The site on this DUF3108 domain-containing protein poses a mixed chemical problem. Its strands expose methionines, leucines and phenylalanines, while the adjoining loops carry acidic and polar groups. A binder has to cover the greasy surface without stranding those groups away from water.

Target sequence: MRQLLGASILVLASSAWAQCNHPFFPVREGWVWSYRSSPDNSTHTARIIKVSDKGFVQRIAFKDFSFDIRWACDAKGLTQLEYLQPPGNQGIQMNLKTRKVSGVVIPQGMRVGTAWSYGYEVAGEAKQPNMTLQVEQTMSVVSKVVGQESLGVPAGRFSAYKVESTLTIRGSMKSAGQSMPMNFEVKTTSWYAQGVGLVKTQSEGVTVELLSLKR

The starting design is a helical minibinder of 91 residues: SLTLDELVKEMIKELNKNLKKVVKDFKKNLKPGKTKKEEFEDLLDDGLKAADDVYDKYKSKVGDNEEVKQLLRVLLAVYVAIRFNVYITTL

Computed backbone of the complex, before any changes:
Amino acid sequence: MRQLLGASILVLASSAWAQCNHPFFPVREGWVWSYRSSPDNSTHTARIIKVSDKGFVQRIAFKDFSFDIRWACDAKGLTQLEYLQPPGNQGIQMNLKTRKVSGVVIPQGMRVGTAWSYGYEVAGEAKQPNMTLQVEQTMSVVSKVVGQESLGVPAGRFSAYKVESTLTIRGSMKSAGQSMPMNFEVKTTSWYAQGVGLVKTQSEGVTVELLSLKR
Amino acid sequence: SLTLDELVKEMIKELNKNLKKVVKDFKKNLKPGKTKKEEFEDLLDDGLKAADDVYDKYKSKVGDNEEVKQLLRVLLAVYVAIRFNVYITTL
């Protein structure tokens, strides 16, 4: 009775609600990941500040600003709910909104050869003095685990999956009946360790490495 | 002669090449003591200079239409802002 009656129903309900605990992206309130970027030697932290049955909020903090990332958790994996727009610059104001999210940022499982993708449809306005542009863009990221290797970072040595990703932006900007295409890509390499999460990322000559994980 | 659409495509191709160089050179010249916001603003300033260079290279091919010239300048600047927003959001 004790094991079977309550445990069977609670196990099924718990499995349906076993939402955000991912072996390659631990969703743990109170844990603090500290990272260092090179070549500028800046640092930042990542924290999980809120967990619910459907998702969590991750806070990324630099010395001079912070921002929150909203994540969803489901059977497919972990998804960032918005394509984030950092604070704009003084000469260009942007109000771009995520209209559609597809795929997963972190897949349910990782092993060598695992491939996945995610994307955003983004639309809104970009404004300069005396001109407003309508912006439509699609961001897509294609990722693959290309290997597993022993990796040394300041926080220690980790057995990590190496993930190669290509981010592609395609879209258009329009004003007064004229249209300009947008098309570029960015390549990123990231390393994930079981029970730890992201231990290193490299993109466009910037390297971010884990300094510490305070549990 | 190039249509406006063909001219824009050439300008964007050159801008993309120039922005890759901007990012590469920016990283070589990073200095300690700047805030992250200051680094992003410096990167954007360098990108906007690259956009001005593209505009200057092609402006004679746009003809006499000052409205089109001003539109191209704004489009190039917004392109740079969006391109470097991706740099920030891929952390």

All structures and binding effects here come from prediction, and none has been measured at the bench. Each step makes swaps in the incumbent, the best binder so far, and they carry forward only if the variant replaces it.

## Step 1: T35Y and K37I

With T35Y and K37I, predicted affinity falls sharply. The binder's loop residue Thr35 and the backbone of its Lys37, on helix 2, both hydrogen-bond to target Asp64. Tyr35 instead lies against target Phe62 and Phe65, Ile37 meets target Pro87, and the binder shifts. The new nonpolar contacts seem a poor substitute for that anchor.

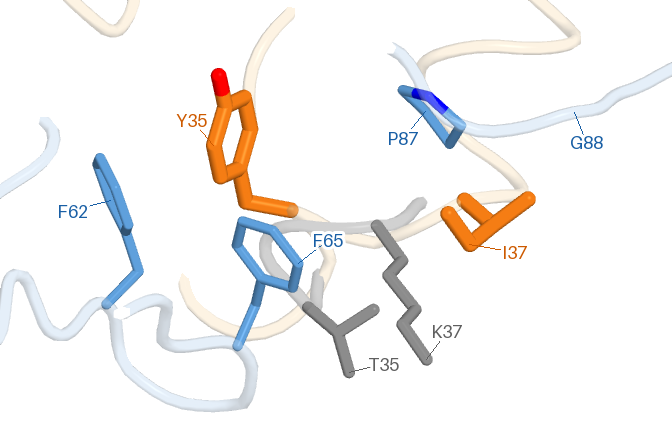
T35Y and K37I near target Phe62, Phe65 and Pro87, with the old binder overlaid on the new pose, old side chains gray, new ones orange and target residues blue. Here and below, any dashes link polar atoms that lie close in one sampled model; some don't hold up in repeat predictions, and the text doesn't count them.

## Step 2: E39H and A77T

E39H and A77T bring a large fall in predicted affinity. His39 removes a negative charge beside target Asp40, and Thr77 on helix 3 fits closer to target Ile92 and Gln128. Both look reasonable locally, but hydrogen bonds elsewhere to target Ser42 and Asn183 disappear, which may explain the cost.

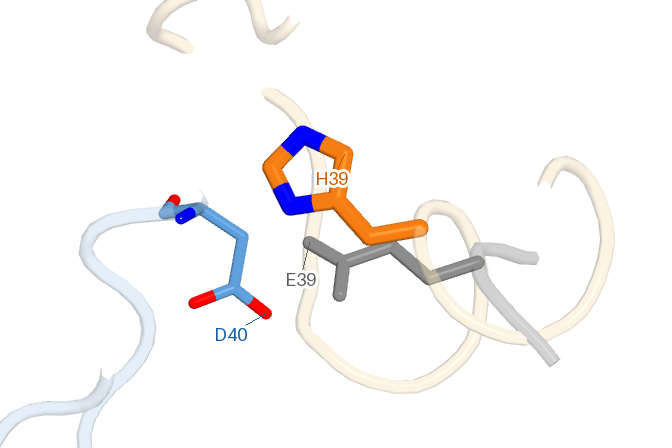
E39H beside target Asp40.

## Step 3: V23I and E39Q

After V23I and E39Q, predicted affinity falls. Position 23 on helix 1 only grazes target Glu204 with either side chain. Gln39 sheds the charge but also most of the contact with target Asp40, so that contact may matter more than the repulsion.

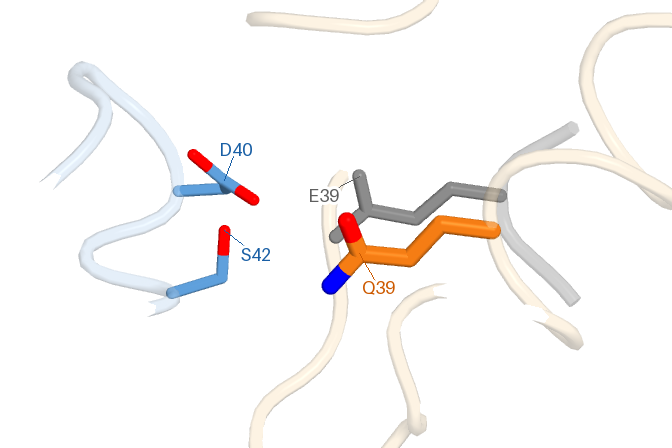
E39Q near target Asp40 and Ser42.

## Step 4: V74M and R83Y

V74M and R83Y, both on helix 3, leave predicted affinity about level, and the incumbent stays. Met74 keeps valine's contacts with target Gln128, Met131 and Leu133 and adds target Lys127. Tyr83 still touches target Phe184 but lacks arginine's salt bridge to target Glu204. The swaps could be neutral or could cancel.

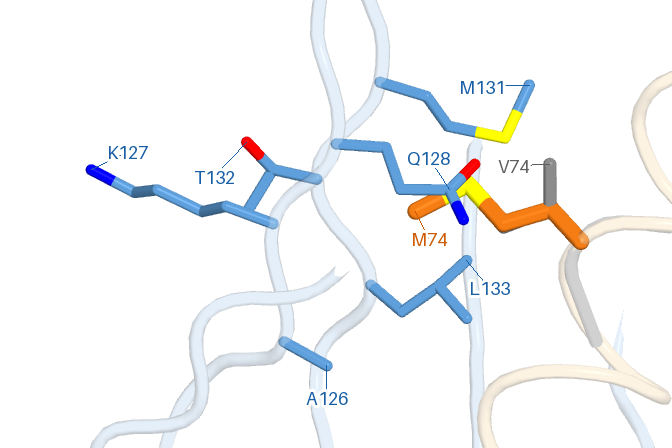
V74M among target Lys127, Gln128, Met131 and Leu133.

## Step 5: E39Q and V86A

Pairing E39Q with V86A makes predicted affinity fall steeply. Val86 on helix 3 nestles among target Leu167, Ile169 and Phe184, whereas alanine reaches only the last. Gln39 again draws away from target Asp40. The deeper fall than in step 3 suggests an underfilled hydrophobic patch.

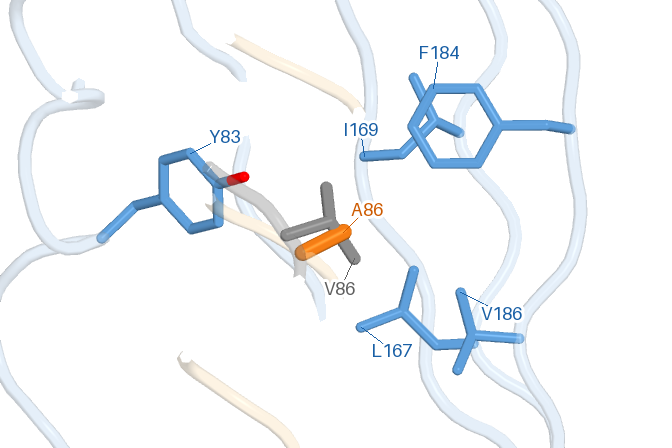
V86A facing target Leu167, Ile169 and Phe184.

## Step 6: T35N and I82M

With T35N and I82M, predicted affinity falls. Asn35 preserves the hydrogen bond to target Asp64, while Met82 on helix 3 trades target Val135 for Phe184. The binder's Asn16 and Lys37 lose their hydrogen bonds, perhaps because the longer side chain seats differently.

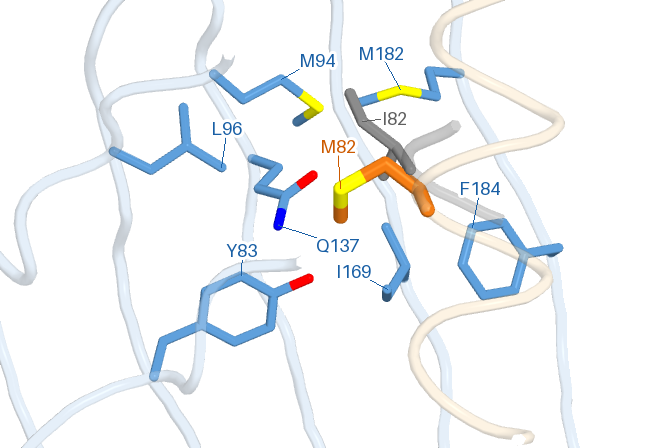
I82M near target Met94, Met182 and Phe184.

## Step 7: K37Q and V86I

K37Q and V86I produce a steep fall in predicted affinity. In the incumbent, Lys37 sits by target Asp64 and Phe65, and Val86 occupies the patch around target Leu167. The variant cannot be placed reliably, so its contacts offer no explanation.

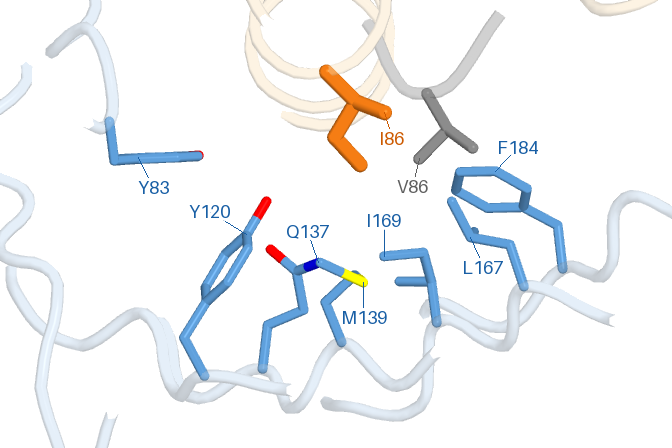
V86I with target Leu167, Ile169 and Phe184.

## Step 8: I82L and T89L

Under I82L and T89L, predicted affinity falls. Leu82 retains target Met182 but lets go of target Met94 and Val135. Near the end of helix 3, position 89 moves from target Leu84 to Tyr83. Together with step 6, this hints that position 82 depends on shape as well as hydrophobicity.

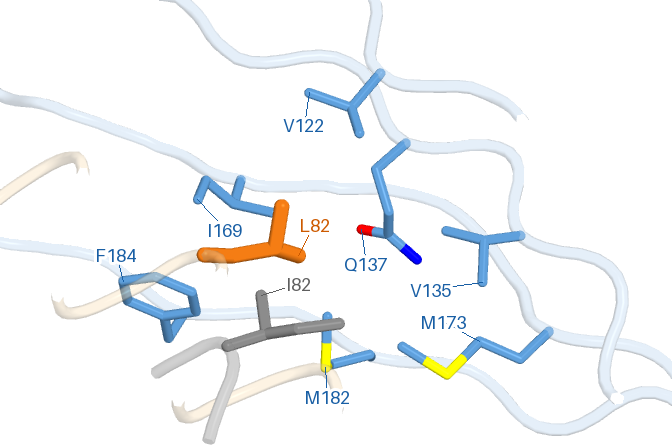
I82L near target Val135, Met182 and Phe184.

## Step 9: N16D and T89S

When N16D accompanies T89S, predicted affinity falls sharply. Asp16 on helix 1 loses asparagine's hydrogen bond to the backbone of target Asn183, and the binder's Tyr79 loses its bond there too. Ser89, lacking threonine's methyl group, no longer rests on target Leu84. Either swap could be responsible.

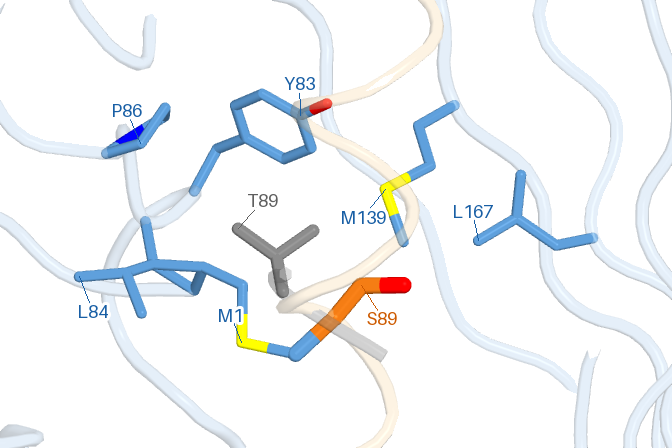
T89S near target Tyr83, Leu84 and Pro86.

## Step 10: L30R and Q70L

L30R and Q70L cause a large fall in predicted affinity. The incumbent's loop residue Leu30 leans on target Pro39 and Asp40, while its Gln70 on helix 3 just brushes target Met131. No trustworthy bound arrangement emerges for the variant, leaving the cause open.

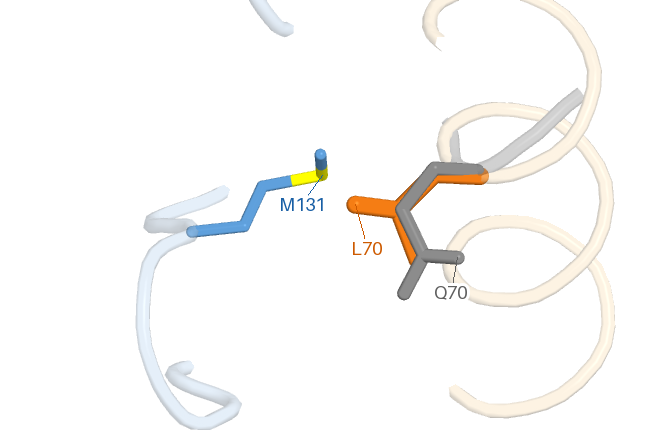
Q70L beside target Met131, with the variant overlaid on the earlier design's pose.

## Step 11: L72M and V74M

With L72M and V74M, predicted affinity rises, and both enter the incumbent. Position 72 on helix 3 goes from skimming target Met180 to having no consistent partner. Met74 adds target Ala126 and Lys127 to valine's contacts. Its long, flexible side chain plausibly suits this strand surface, although step 4 shows no net gain when it accompanies R83Y.

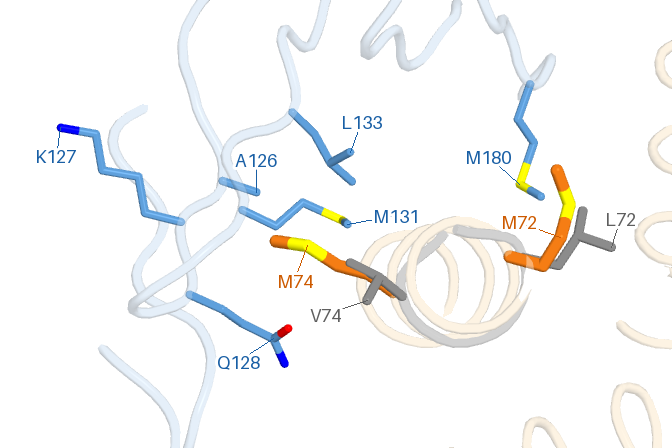
V74M and L72M with target Ala126, Lys127, Gln128, Met131, Leu133 and Met180.

## Step 12: D5N and M74V

D5N with the reversal M74V makes predicted affinity fall. Asn5 on helix 1 loses only a marginal contact with target Ser179, while Val74 gives up target Ala126 and Lys127. Since Met72 remains, this supports a contribution from Met74, though D5N prevents a clean test.

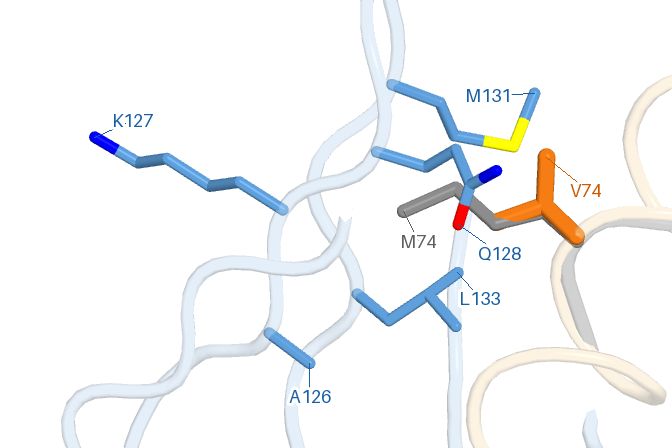
M74V beside target Ala126, Lys127, Gln128, Met131 and Leu133.

## Step 13: N16D and R83Q

Combining N16D with R83Q makes predicted affinity rise sharply, and this variant becomes the incumbent. Asn16 is by now scarcely touching target Asn183, and Asp16 settles against target Met180, as does the binder's Leu15. Gln83 keeps target Phe184, while the salt bridge to target Glu204 passes from Arg83 to the binder's Lys27.

Helix 1 appears to sit better. N16D also features in step 9's loss, so any benefit from it probably depends on context: here it has no hydrogen bond to forfeit, and Thr89 is intact.

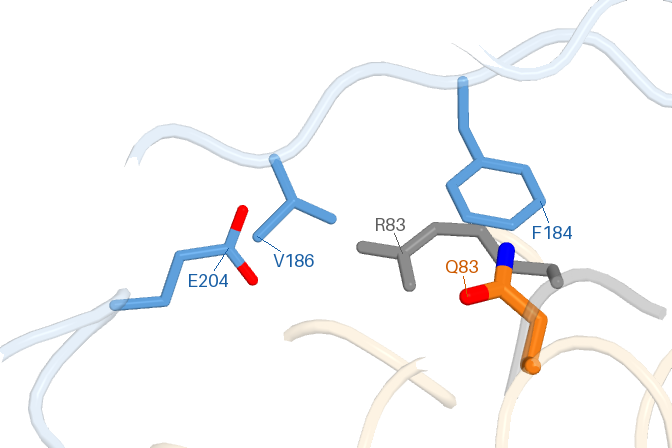
R83Q near target Phe184, Val186 and Glu204.

## Step 14: F40W and A81S

After F40W and A81S, predicted affinity holds roughly steady, so neither is kept. Both positions remain against target Pro87. Ser81 on helix 3 adds a hydrogen bond to that proline's backbone, while Trp40 on helix 2 loses target Asn89. The new bond may merely repay the cost of taking a hydroxyl out of water.

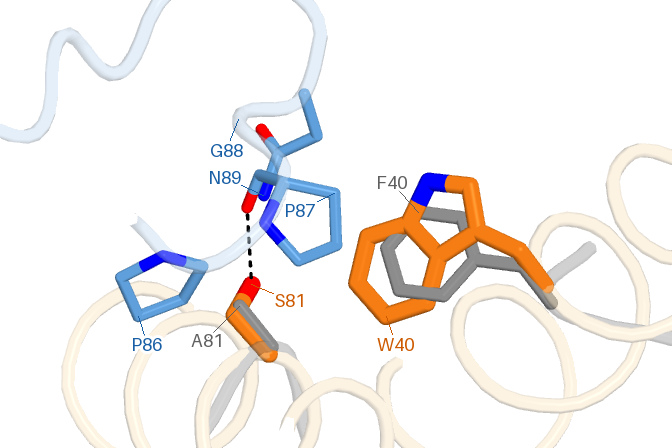
A81S and F40W along target Pro86, Pro87, Gly88 and Asn89.

## Step 15: I12E and Q83R

I12E and Q83R bring a steep fall in predicted affinity. Ile12 on helix 1 lies against target Ser179 and Met180; Glu12 puts a charge by the nonpolar target Met180 and Pro181, a likely mismatch. The binder's Leu15 and Asp16 leave that methionine. Arg83 regains its salt bridge to target Glu204 without rescuing the variant.

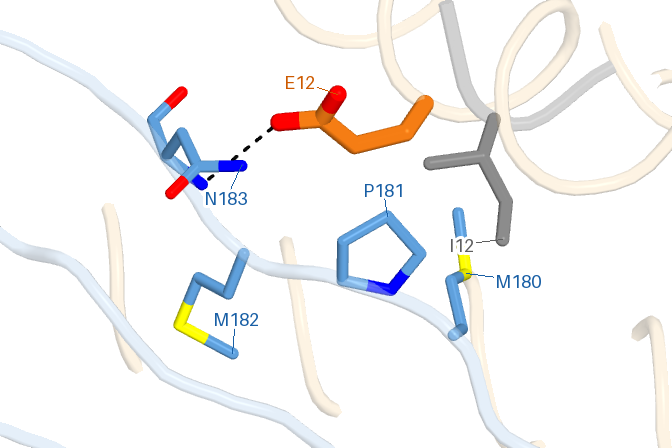
I12E near target Met180, Pro181 and Met182, with the old binder overlaid on the new pose.

## What this target wants

The best design overall comes from step 13 and carries N16D, L72M, V74M and R83Q. Its interface is modelled with confidence, and its predicted affinity is far above the start's.

Final sequence: SLTLDELVKEMIKELDKNLKKVVKDFKKNLKPGKTKKEEFEDLLDDGLKAADDVYDKYKSKVGDNEEVKQLMRMLLAVYVAIQFNVYITTL

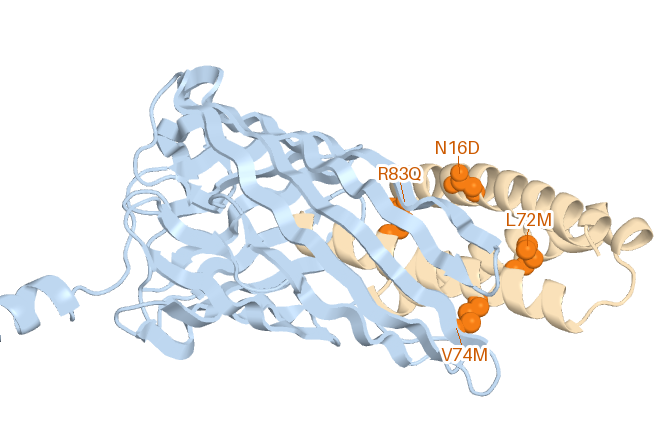
The whole final complex, with the target pale blue, the binder pale orange and side chains that differ from the start as orange spheres.

The predictions favor a largely hydrophobic helix 3 across the target's strands. Long Met74 reaches target Ala126 and Lys127, while the binder's Leu75, Val78 and Tyr79 cover target Met173. Beta-branched side chains appear to suit the positions beyond: Ile82 on target Met182, Val86 by target Leu167, and Thr89 on target Leu84.

Around that core, they favor nonpolar Ile12 against target Met180, Asp16 together with neutral Gln83, and Lys27 as the partner for target Glu204. Polar anchors hold the edge, with Thr35 bonding to target Asp64 and Lys36 to target Asp40 and Ser42.

They argue against charging binder position 12, shrinking Val86, reshaping Ile82 or Thr89, and putting bulky or greasy groups at positions 35 and 37. No variant replacing Glu39 improves, despite its acidic neighbor on the target. Because the swaps come in pairs, each single-position preference remains an inference.